Engineer: The target is a DUF6883 domain-containing protein from Sphingomonas: MARLSGGRLISEAKVTDYLLNPAHAVGRSKAAFFERFGFSVDRPVELLEALLAHPEANAVVDVAESAYGIKSVVQCRLDTPDGRNPCVRSVWFLETGSRLQRLVTAYPFQGG

The starting nanobody is: EVQLVESGGGLVQAGGSLRLSCVASGISVNFLPVAWYRQPPGNERDWVATIDDDYIAPADSVKGRFTVSRDNAKNTLYLQMNSLEPEDTATYYCWDEIFNIWGQGTLVTVSS

The two are predicted to dock like this:
Amino acid sequence: MARLSGGRLISEAKVTDYLLNPAHAVGRSKAAFFERFGFSVDRPVELLEALLAHPEANAVVDVAESAYGIKSVVQCRLDTPDGRNPCVRSVWFLETGSRLQRLVTAYPFQGG
Amino acid sequence: EVQLVESGGGLVQAGGSLRLSCVASGISVNFLPVAWYRQPPGNERDWVATIDDDYIAPADSVKGRFTVSRDNAKNTLYLQMNSLEPEDTATYYCWDEIFNIWGQGTLVTVSS
């Protein structure tokens, strides 16, 4: 399980309405994190491209299977506009029967 | 079908403790990124805490008082609430980020 397989899908709404939305109840702590490293909802493509590239540069560190699909976790270095490139986990879901990995979430990871 | 069911709510005196359960069915709880929310009477839902694999993040308002844990054998997530205050009175919900599923809620009332 070296790398995430298949095509990747991130909805723009995942970025603008959740990961970079300080008003989103679940996502606002994640939005604060990404903003500290130079991402902005005014430039959503930067986070979109960074998260699309994250599985290309980093290995899958965890896989969980279910009847509904496969969850894969990619770790670590995320390219950020400020160049500090923190360790991030991105979580991807491959629905049963699909060829596209959908981004579920991303969050900071400290440790290992 | 994936379902989440909360339980463990009740009436407790200020300073007391209570443990809420979120039982998953149809999928392993270890698969799900879950958040706890609460809705105080007459107010909007507020985020309480998130757990996804090793990532655990409580909201600032409950940090140090509430903890989240997982029991894979019982397919259950727990919210341990200590040092309860009347402002913790709310209906508590668990929410799954992959499938966007909410439980029905469990009422916690904290009396002075």
């Amino acid at each position: 399980m070296a790398r995430l397989s298949g095509g990747r899908l991130i909805s723009e709404a995942k970025v603008t309405d959740y990961l970079l939305n300080p008003a989103h109840a679940v996502g606002r702590s994640k939005a604060a994190f990404f903003e500290r490293f130079g991402f902005s909802v005014d430039r959503p493509v930067e986070l979109l491209e960074a998260l699309l590239a994250h599985p290309e540069a980093n290995a899958v560190v965890d896989v969980a299977e279910s009847a509904y699909g496969i969850k894969s976790v990619v770790q670590c270095r995320l390219d950020t506009p400020d160049g500090r490139n923190p360790c991030v986990r991105s979580v991807w879901f491959l629905e049963t029967g699909s060829r596209l990995q959908r981004l579920v979430t991303a969050y900071p990871f400290q440790g290992g | 079908e994936v379902q989440l069911v909360e339980s463990g709510g009740g009436l407790v005196q200020a300073g007391g403790s209570l443990r809420l359960s979120c039982v998953a069915s149809g999928i392993s709880v270890n698969f799900l990124p879950v958040a706890w929310y609460r809705q105080p009477p007459g107010n909007e839902r507020d985020w309480v805490a998130t757990i996804d694999d090793d990532y655990i993040a409580p909201a600032d308002s409950v940090k140090g008082r509430f903890t989240v844990s997982r029991d894979n054998a019982k397919n259950t997530l727990y919210l341990q609430m200590n040092s309860l205050e009347p402002e913790d009175t709310a209906t508590y919900y668990c929410w799954d980020e992959i499938f966007n599923i909410w439980g029905q809620g469990t009422l916690v009332t904290v009396s002075s």

Analyst: All structures and changes in binding here are predictions, not measurements.

Engineer: Numbering each chain sequentially, what does Asp52Arg + Asp54Leu in the binder's CDR2 do?

Analyst: Predicted affinity decreases. The loop gives up two negative charges, but neither the starting design nor the mutant has a reliable binding position, so contacts cannot explain the result.

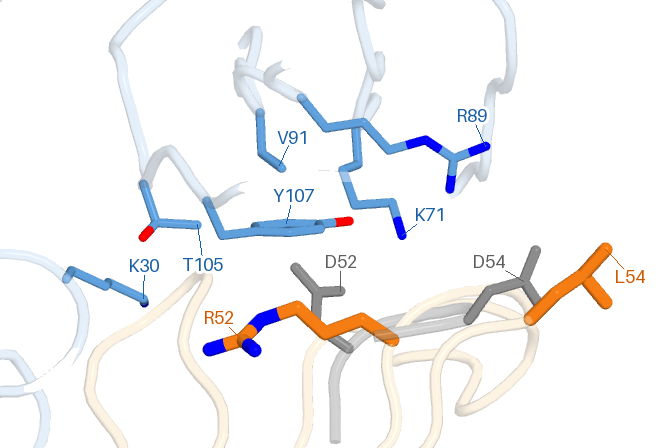
Asp52Arg + Asp54Leu, with old side chains gray, new ones orange, and target residues including Lys30, Arg89 and Tyr107 blue. The close-ups each come from a single predicted structure, whose polar contacts are dashed; the text counts only contacts that most of the models share.

Engineer: And Leu32Arg + Glu97Asp + Phe99Tyr, across CDR1 and CDR3?

Analyst: This mutant also decreases predicted affinity. It adds a positive charge, shortens an acid and adds a hydroxyl, but its placement is too uncertain to say which matters. The start remains the parent sequence.

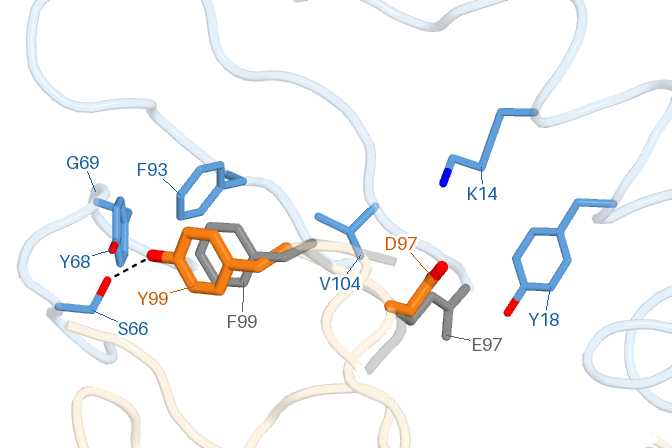
Glu97Asp + Phe99Tyr with target residues Lys14, Tyr18, Tyr68 and Phe93.

Engineer: What about Ser28Asn + Phe31Met + Asp52Glu + Asn100Glu, spanning all three loops?

Analyst: Predicted affinity increases, and this becomes the parent sequence. A credible complex emerges in which binder Met31 lies against target Ala64, Ser66, Lys71 and Phe93. Binder Glu52 forms a salt bridge with target Lys30 and rests on Tyr107, perhaps helped by its extra reach over aspartate. The other replacements make no lasting contact, though no single effect is isolated.

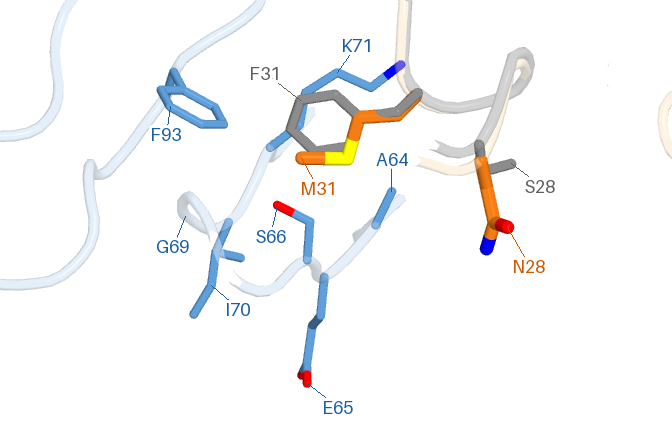
Phe31Met + Ser28Asn with target residues Ala64, Ser66, Lys71 and Phe93.

Engineer: How does Ile27Leu + Asp54Ile + Glu97Asp + Ile98Met fare?

Analyst: Predicted affinity decreases sharply, and the binding position becomes uncertain. In the parent sequence, Asp54 pairs with target Arg89, Glu97 hydrogen-bonds to target Tyr18, and Ile98 sits against target Lys71, Phe93 and Val104. Isoleucine cannot keep that salt bridge, and the reshaped CDR3 side chains may fit less well.

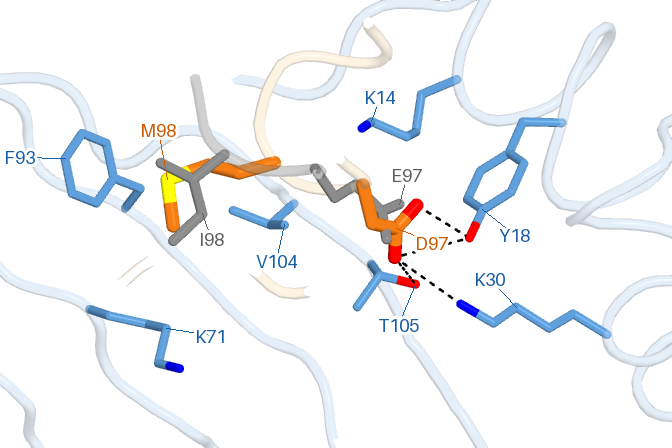
Glu97Asp + Ile98Met with target residues Tyr18, Phe93 and Val104.

Engineer: What happens with Asp54Gly + Tyr55Arg in CDR2?

Analyst: There is a decrease in predicted affinity, with no dependable complex. Glycine removes the acid facing target Arg89, while arginine replaces a ring lying against target Tyr107 and Pro108. Added positive charge may also be unwelcome near the target's basic residues.

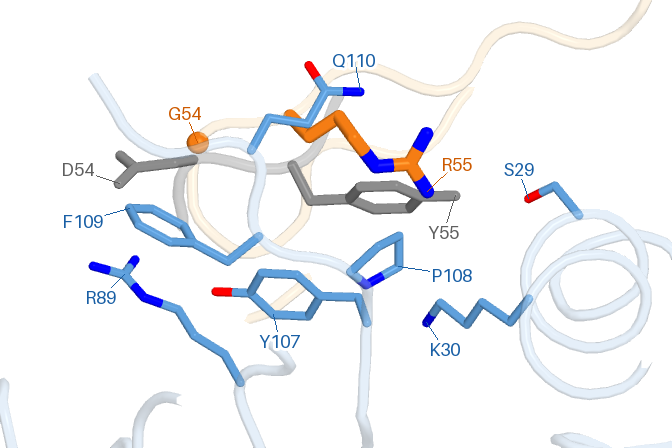
Asp54Gly + Tyr55Arg overlaid on the parent sequence's pose, with target residues Arg89, Tyr107 and Pro108.

Engineer: And Tyr55Leu + Ile98Phe + Phe99Leu?

Analyst: Predicted affinity decreases greatly, and the mutant cannot be placed reliably. The leucines remove rings that met target Tyr107 and Pro108 from CDR2, and target Tyr68 and Phe93 from CDR3, while binder position 98 gains bulk. All the new residues are hydrophobic, which suggests that shape matters too.

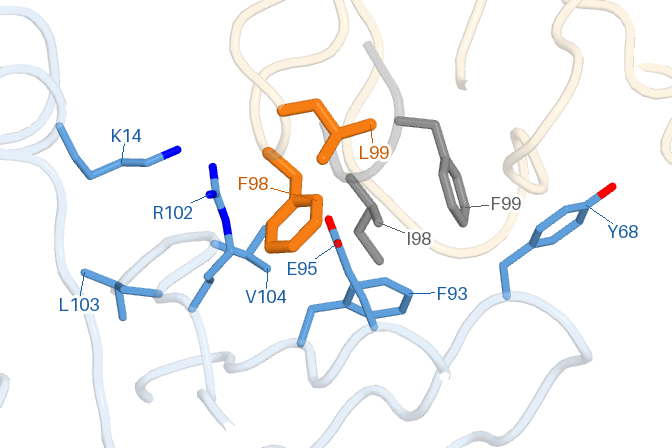
Ile98Phe + Phe99Leu with target residues Tyr68, Phe93 and Val104.

Engineer: What of Asn30Tyr + Met31Arg + Ala35Leu + Phe99Asn, mostly in CDR1?

Analyst: A large decrease in predicted affinity follows, leaving the interface unresolved. Arginine would bring positive charge where binder Met31 met target Lys71, and asparagine gives up aromatic packing with target Tyr68 and Phe93. The other replacements enlarge residues that only grazed the target.

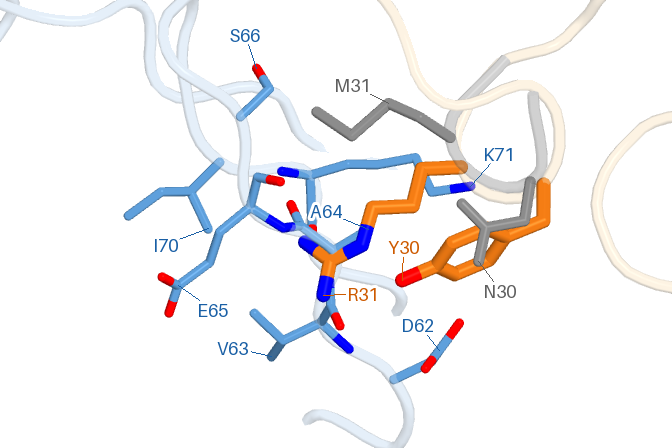
Met31Arg + Asn30Tyr overlaid on the parent sequence's pose, with target residues Ala64, Ser66 and Lys71.

Engineer: How about Ile27Ala + Tyr55Arg?

Analyst: Predicted affinity decreases steeply, again without a clear binding position. Alanine trims a side chain that touched target Ser66, and arginine replaces the ring against target Tyr107 and Pro108. Either loss could contribute.

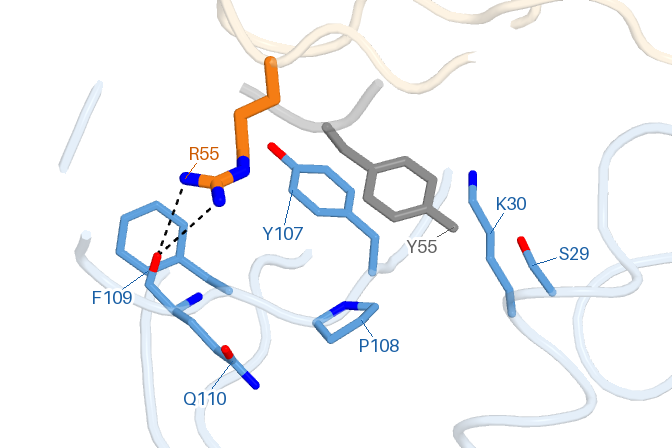
Tyr55Arg with target residues Lys30, Tyr107 and Pro108.

Engineer: What does Gly26Pro + Ala57Ser do, in CDR1 and CDR2?

Analyst: It increases predicted affinity greatly and gives the new parent sequence. Binder Pro26 rests against target Tyr68, which glycine only brushed, and may also stiffen the loop. Binder Ser57, like the alanine before it, has no persistent contact. Elsewhere, binder Glu52 gains a hydrogen bond to target Thr105 and binder Asp53 meets target Tyr107, although the salt bridge to target Arg89 is lost.

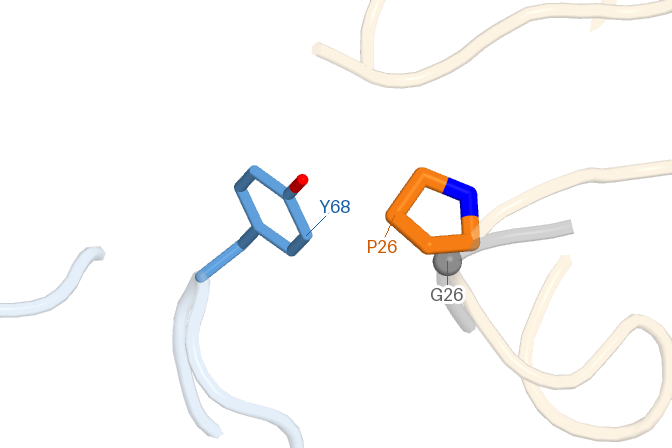
Gly26Pro with target residue Tyr68.

Engineer: And Tyr55His + Ile98Pro?

Analyst: Predicted affinity decreases markedly, and no trustworthy complex remains. Histidine offers target Tyr107 and Pro108 a smaller ring. Binder Ile98 supplied both packing and a backbone hydrogen bond with target Arg102; proline, which constrains the backbone and lacks an amide hydrogen, could disturb both.

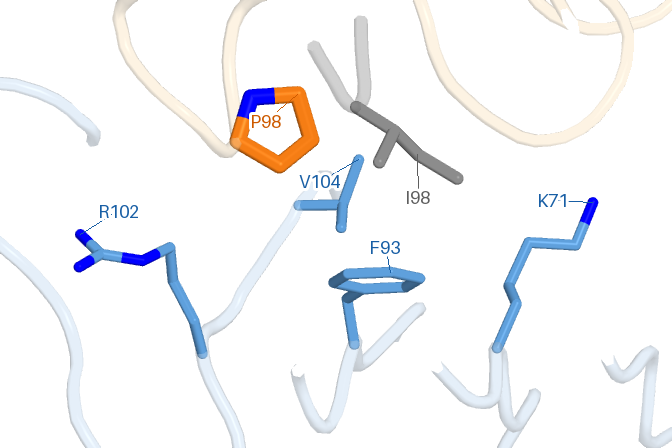
Ile98Pro with target residues Phe93, Arg102 and Val104.

Engineer: What comes of Pro26Arg + Glu97Arg + Ile98Val + Glu100Asp?

Analyst: The decrease in predicted affinity is large, and the placement is unclear. The mutant removes the proline against target Tyr68, reverses the charge of a residue hydrogen-bonded to target Tyr18 and Thr105, and shortens the side chain on target Phe93 and Val104. Their effects cannot be separated.

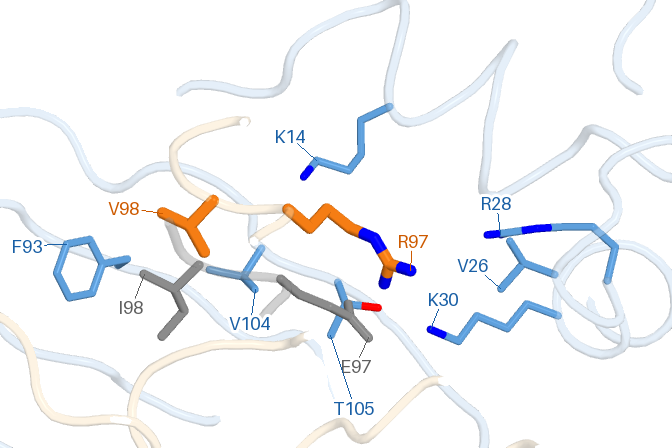
Glu97Arg + Ile98Val with target residues Lys14, Phe93, Val104 and Thr105.

Engineer: How does Val29Ala + Asn30Ser + Pro33Val in CDR1 compare?

Analyst: Predicted affinity increases, so all three carry forward. Binder Ser30 makes a backbone hydrogen bond with target Lys71, which asparagine only skimmed, while binder Met31 loses its own. Binder Val33 lightly touches target Val104 and Thr105, and position 29 stays out of steady contact. Binder Glu97 gains a salt bridge with target Lys14, so some benefit may be indirect.

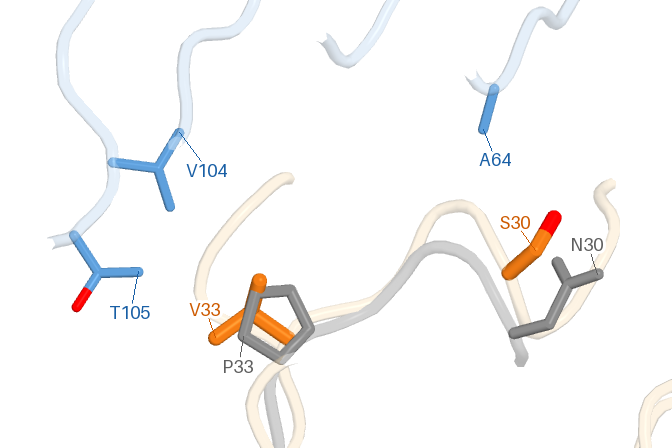
Asn30Ser + Pro33Val with target residues Ala64, Val104 and Thr105.

Engineer: And Pro26Gly + Asn28Thr in the same loop?

Analyst: That pair decreases predicted affinity sharply. Glycine scarcely reaches target Tyr68, and binder Ile27 also loses its hold on that ring. Neither residue at binder position 28 makes a lasting contact, so losing proline is the likelier cause, consistent with the earlier Gly26Pro mutant.

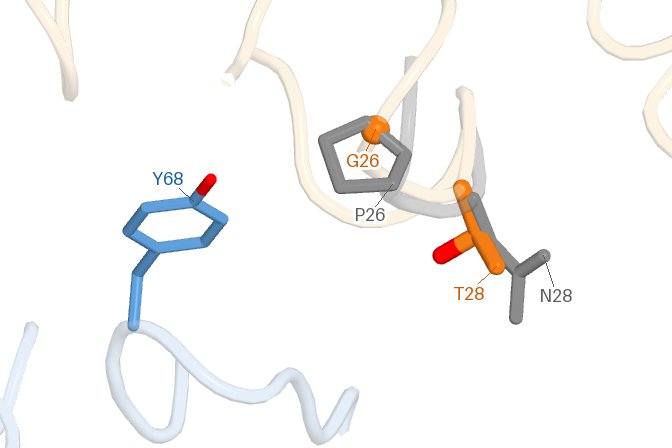
Pro26Gly + Asn28Thr with target residue Tyr68.

Engineer: What about Met31Leu + Glu52Val?

Analyst: Predicted affinity decreases greatly, and the binder shifts. Leucine keeps methionine's contacts with target Ala64, Lys71 and Phe93 but loses Glu65 and Ser66. Valine still touches target Tyr107, yet cannot supply the salt bridge to target Lys30 or the hydrogen bond to Thr105, a plausible cost at this polar site.

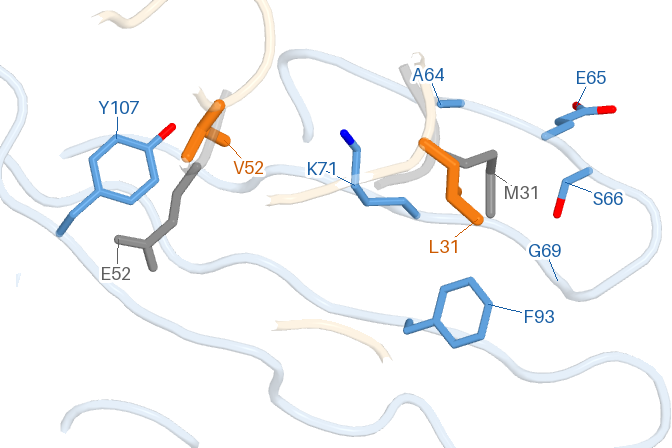
Met31Leu + Glu52Val with target residues Ala64, Lys71, Phe93 and Tyr107.

Engineer: What is the effect of Asp53Gln + Tyr55Leu in CDR2?

Analyst: A large decrease in predicted affinity. Binder Asp53 sat near the like charge of target Asp62 but paired with target Lys71 and hydrogen-bonded to Tyr107. Glutamine hydrogen-bonds to target Asp62 and Lys71 instead, while leucine keeps target Tyr107 and loses Pro108. Relieving the repulsion apparently does not offset these losses.

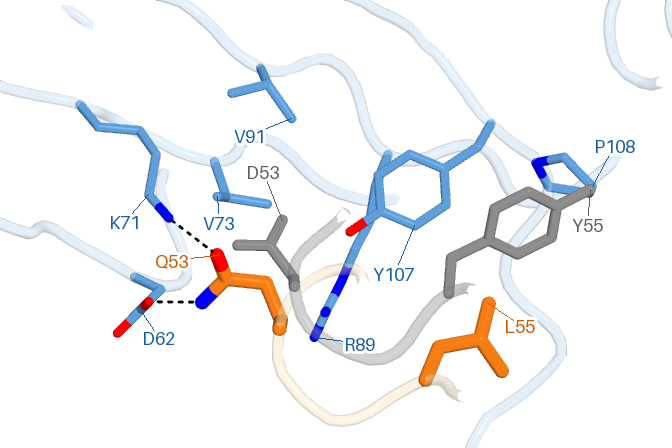
Asp53Gln + Tyr55Leu with target residues Asp62, Lys71, Tyr107 and Pro108.

Engineer: And Pro26Ser + Ile27Lys + Leu32Gln + Glu52Gly?

Analyst: Predicted affinity decreases steeply, with no well-defined complex. Polar side chains replace the nonpolar ones against target Tyr68, and glycine removes the acid that engaged target Lys30 and Thr105. Both regions are probably weakened.

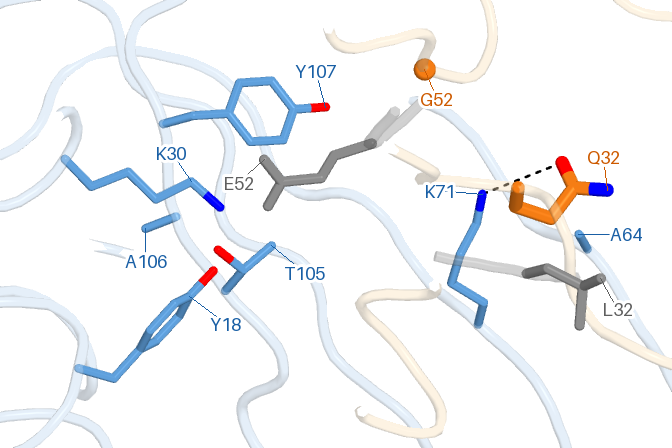
Glu52Gly + Leu32Gln with target residues Lys30, Lys71, Thr105 and Tyr107.

Engineer: How does Ile27Val + Asn28Lys + Leu32Ile + Phe99Leu fare?

Analyst: Predicted affinity increases, making this the parent sequence. The binder shifts, with Val27 meeting target Ala67 and Tyr68 rather than Ser66 and Tyr68. Binder Lys28 gains a hydrogen bond to target Ala67 between backbones, so its charge may be incidental. Binder Ile32 settles against target Lys71 and Phe93, while binder Leu99 keeps only target Tyr68. Binder Pro26 leaves that tyrosine, and binder Glu52 gains a hydrogen bond to target Tyr18. The benefit may come from the rearrangement as a whole.

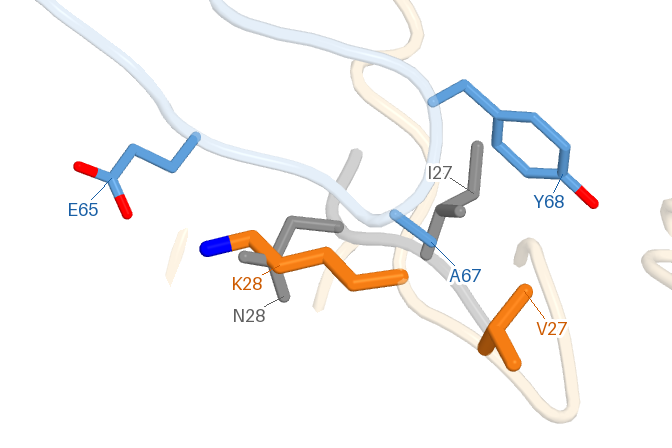
Ile27Val + Asn28Lys, with the old binder overlaid on the new pose and target residues Glu65, Ala67 and Tyr68.

Engineer: What happens with Lys28Ile + Ala29Val + Tyr55Ile + Ser57Gly?

Analyst: Predicted affinity decreases greatly, and the binding position is no longer clear. Binder Tyr55 had hydrogen-bonded to target Ser29 and lain against target Lys30, Tyr107 and Pro108; isoleucine has neither its ring nor its hydroxyl. The branched CDR1 replacements might also disturb the backbone bond to target Ala67.

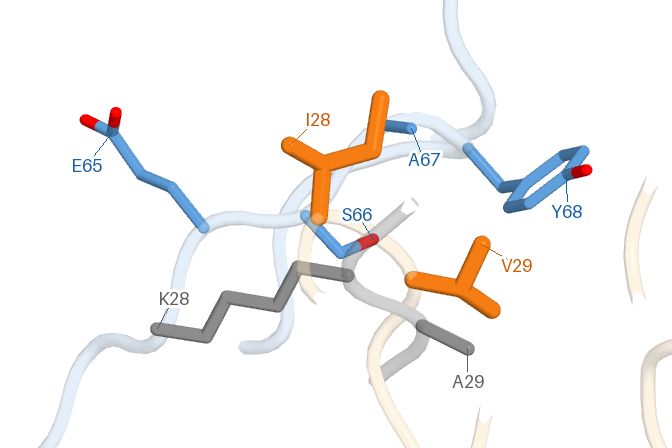
Lys28Ile + Ala29Val overlaid on the parent sequence's pose, with target residues Ser66, Ala67 and Tyr68.

Engineer: Which design is best overall?

Analyst: The parent sequence carrying Ile27Val + Asn28Lys + Leu32Ile + Phe99Leu on top of the earlier retained replacements, with predicted affinity far above the start: EVQLVESGGGLVQAGGSLRLSCVASPVKASMIVVAWYRQPPGNERDWVATIEDDYISPADSVKGRFTVSRDNAKNTLYLQMNSLEPEDTATYYCWDEILEIWGQGTLVTVSS

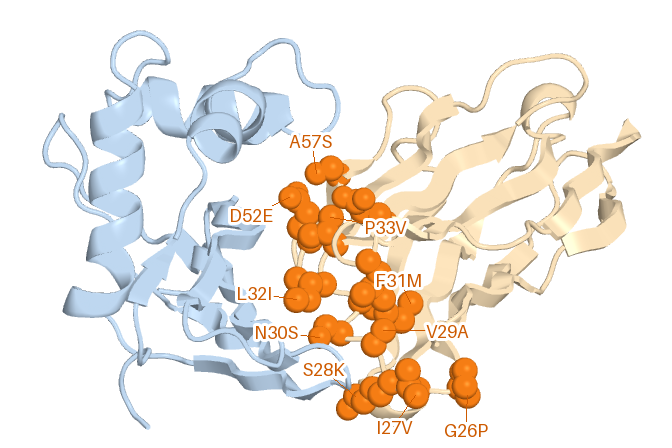
The final complex, with the target pale blue, the binder pale orange, and side chains that differ from the start as orange spheres.

Engineer: So what does this target want from a binder?

Analyst: The predictions favor an acidic CDR2, with binder Glu52, Asp53 and Asp54 pairing with target Lys30, Lys71 and Arg89 respectively, followed by Tyr55 against target Tyr107 and Pro108. They also favor aliphatic side chains around the target's aromatic rings: binder Val27 and Leu99 on target Tyr68, and binder Ile32 and Ile98 on target Phe93. Binder Lys28 and Ser30 add hydrogen bonds to target Ala67 and Ser66, and binder Pro26 may help shape their loop. The framework contributes too, with Val2 on target Tyr68, Trp47 on target Ala25 and Val26, and Asp60 paired with target Arg28.

Mutants that remove a CDR2 acid or replace binder Pro26, Glu97, Tyr55 or Ile98 all decrease predicted affinity. The predictions favor avoiding those replacements, although each comes with others, so its individual cost remains an inference.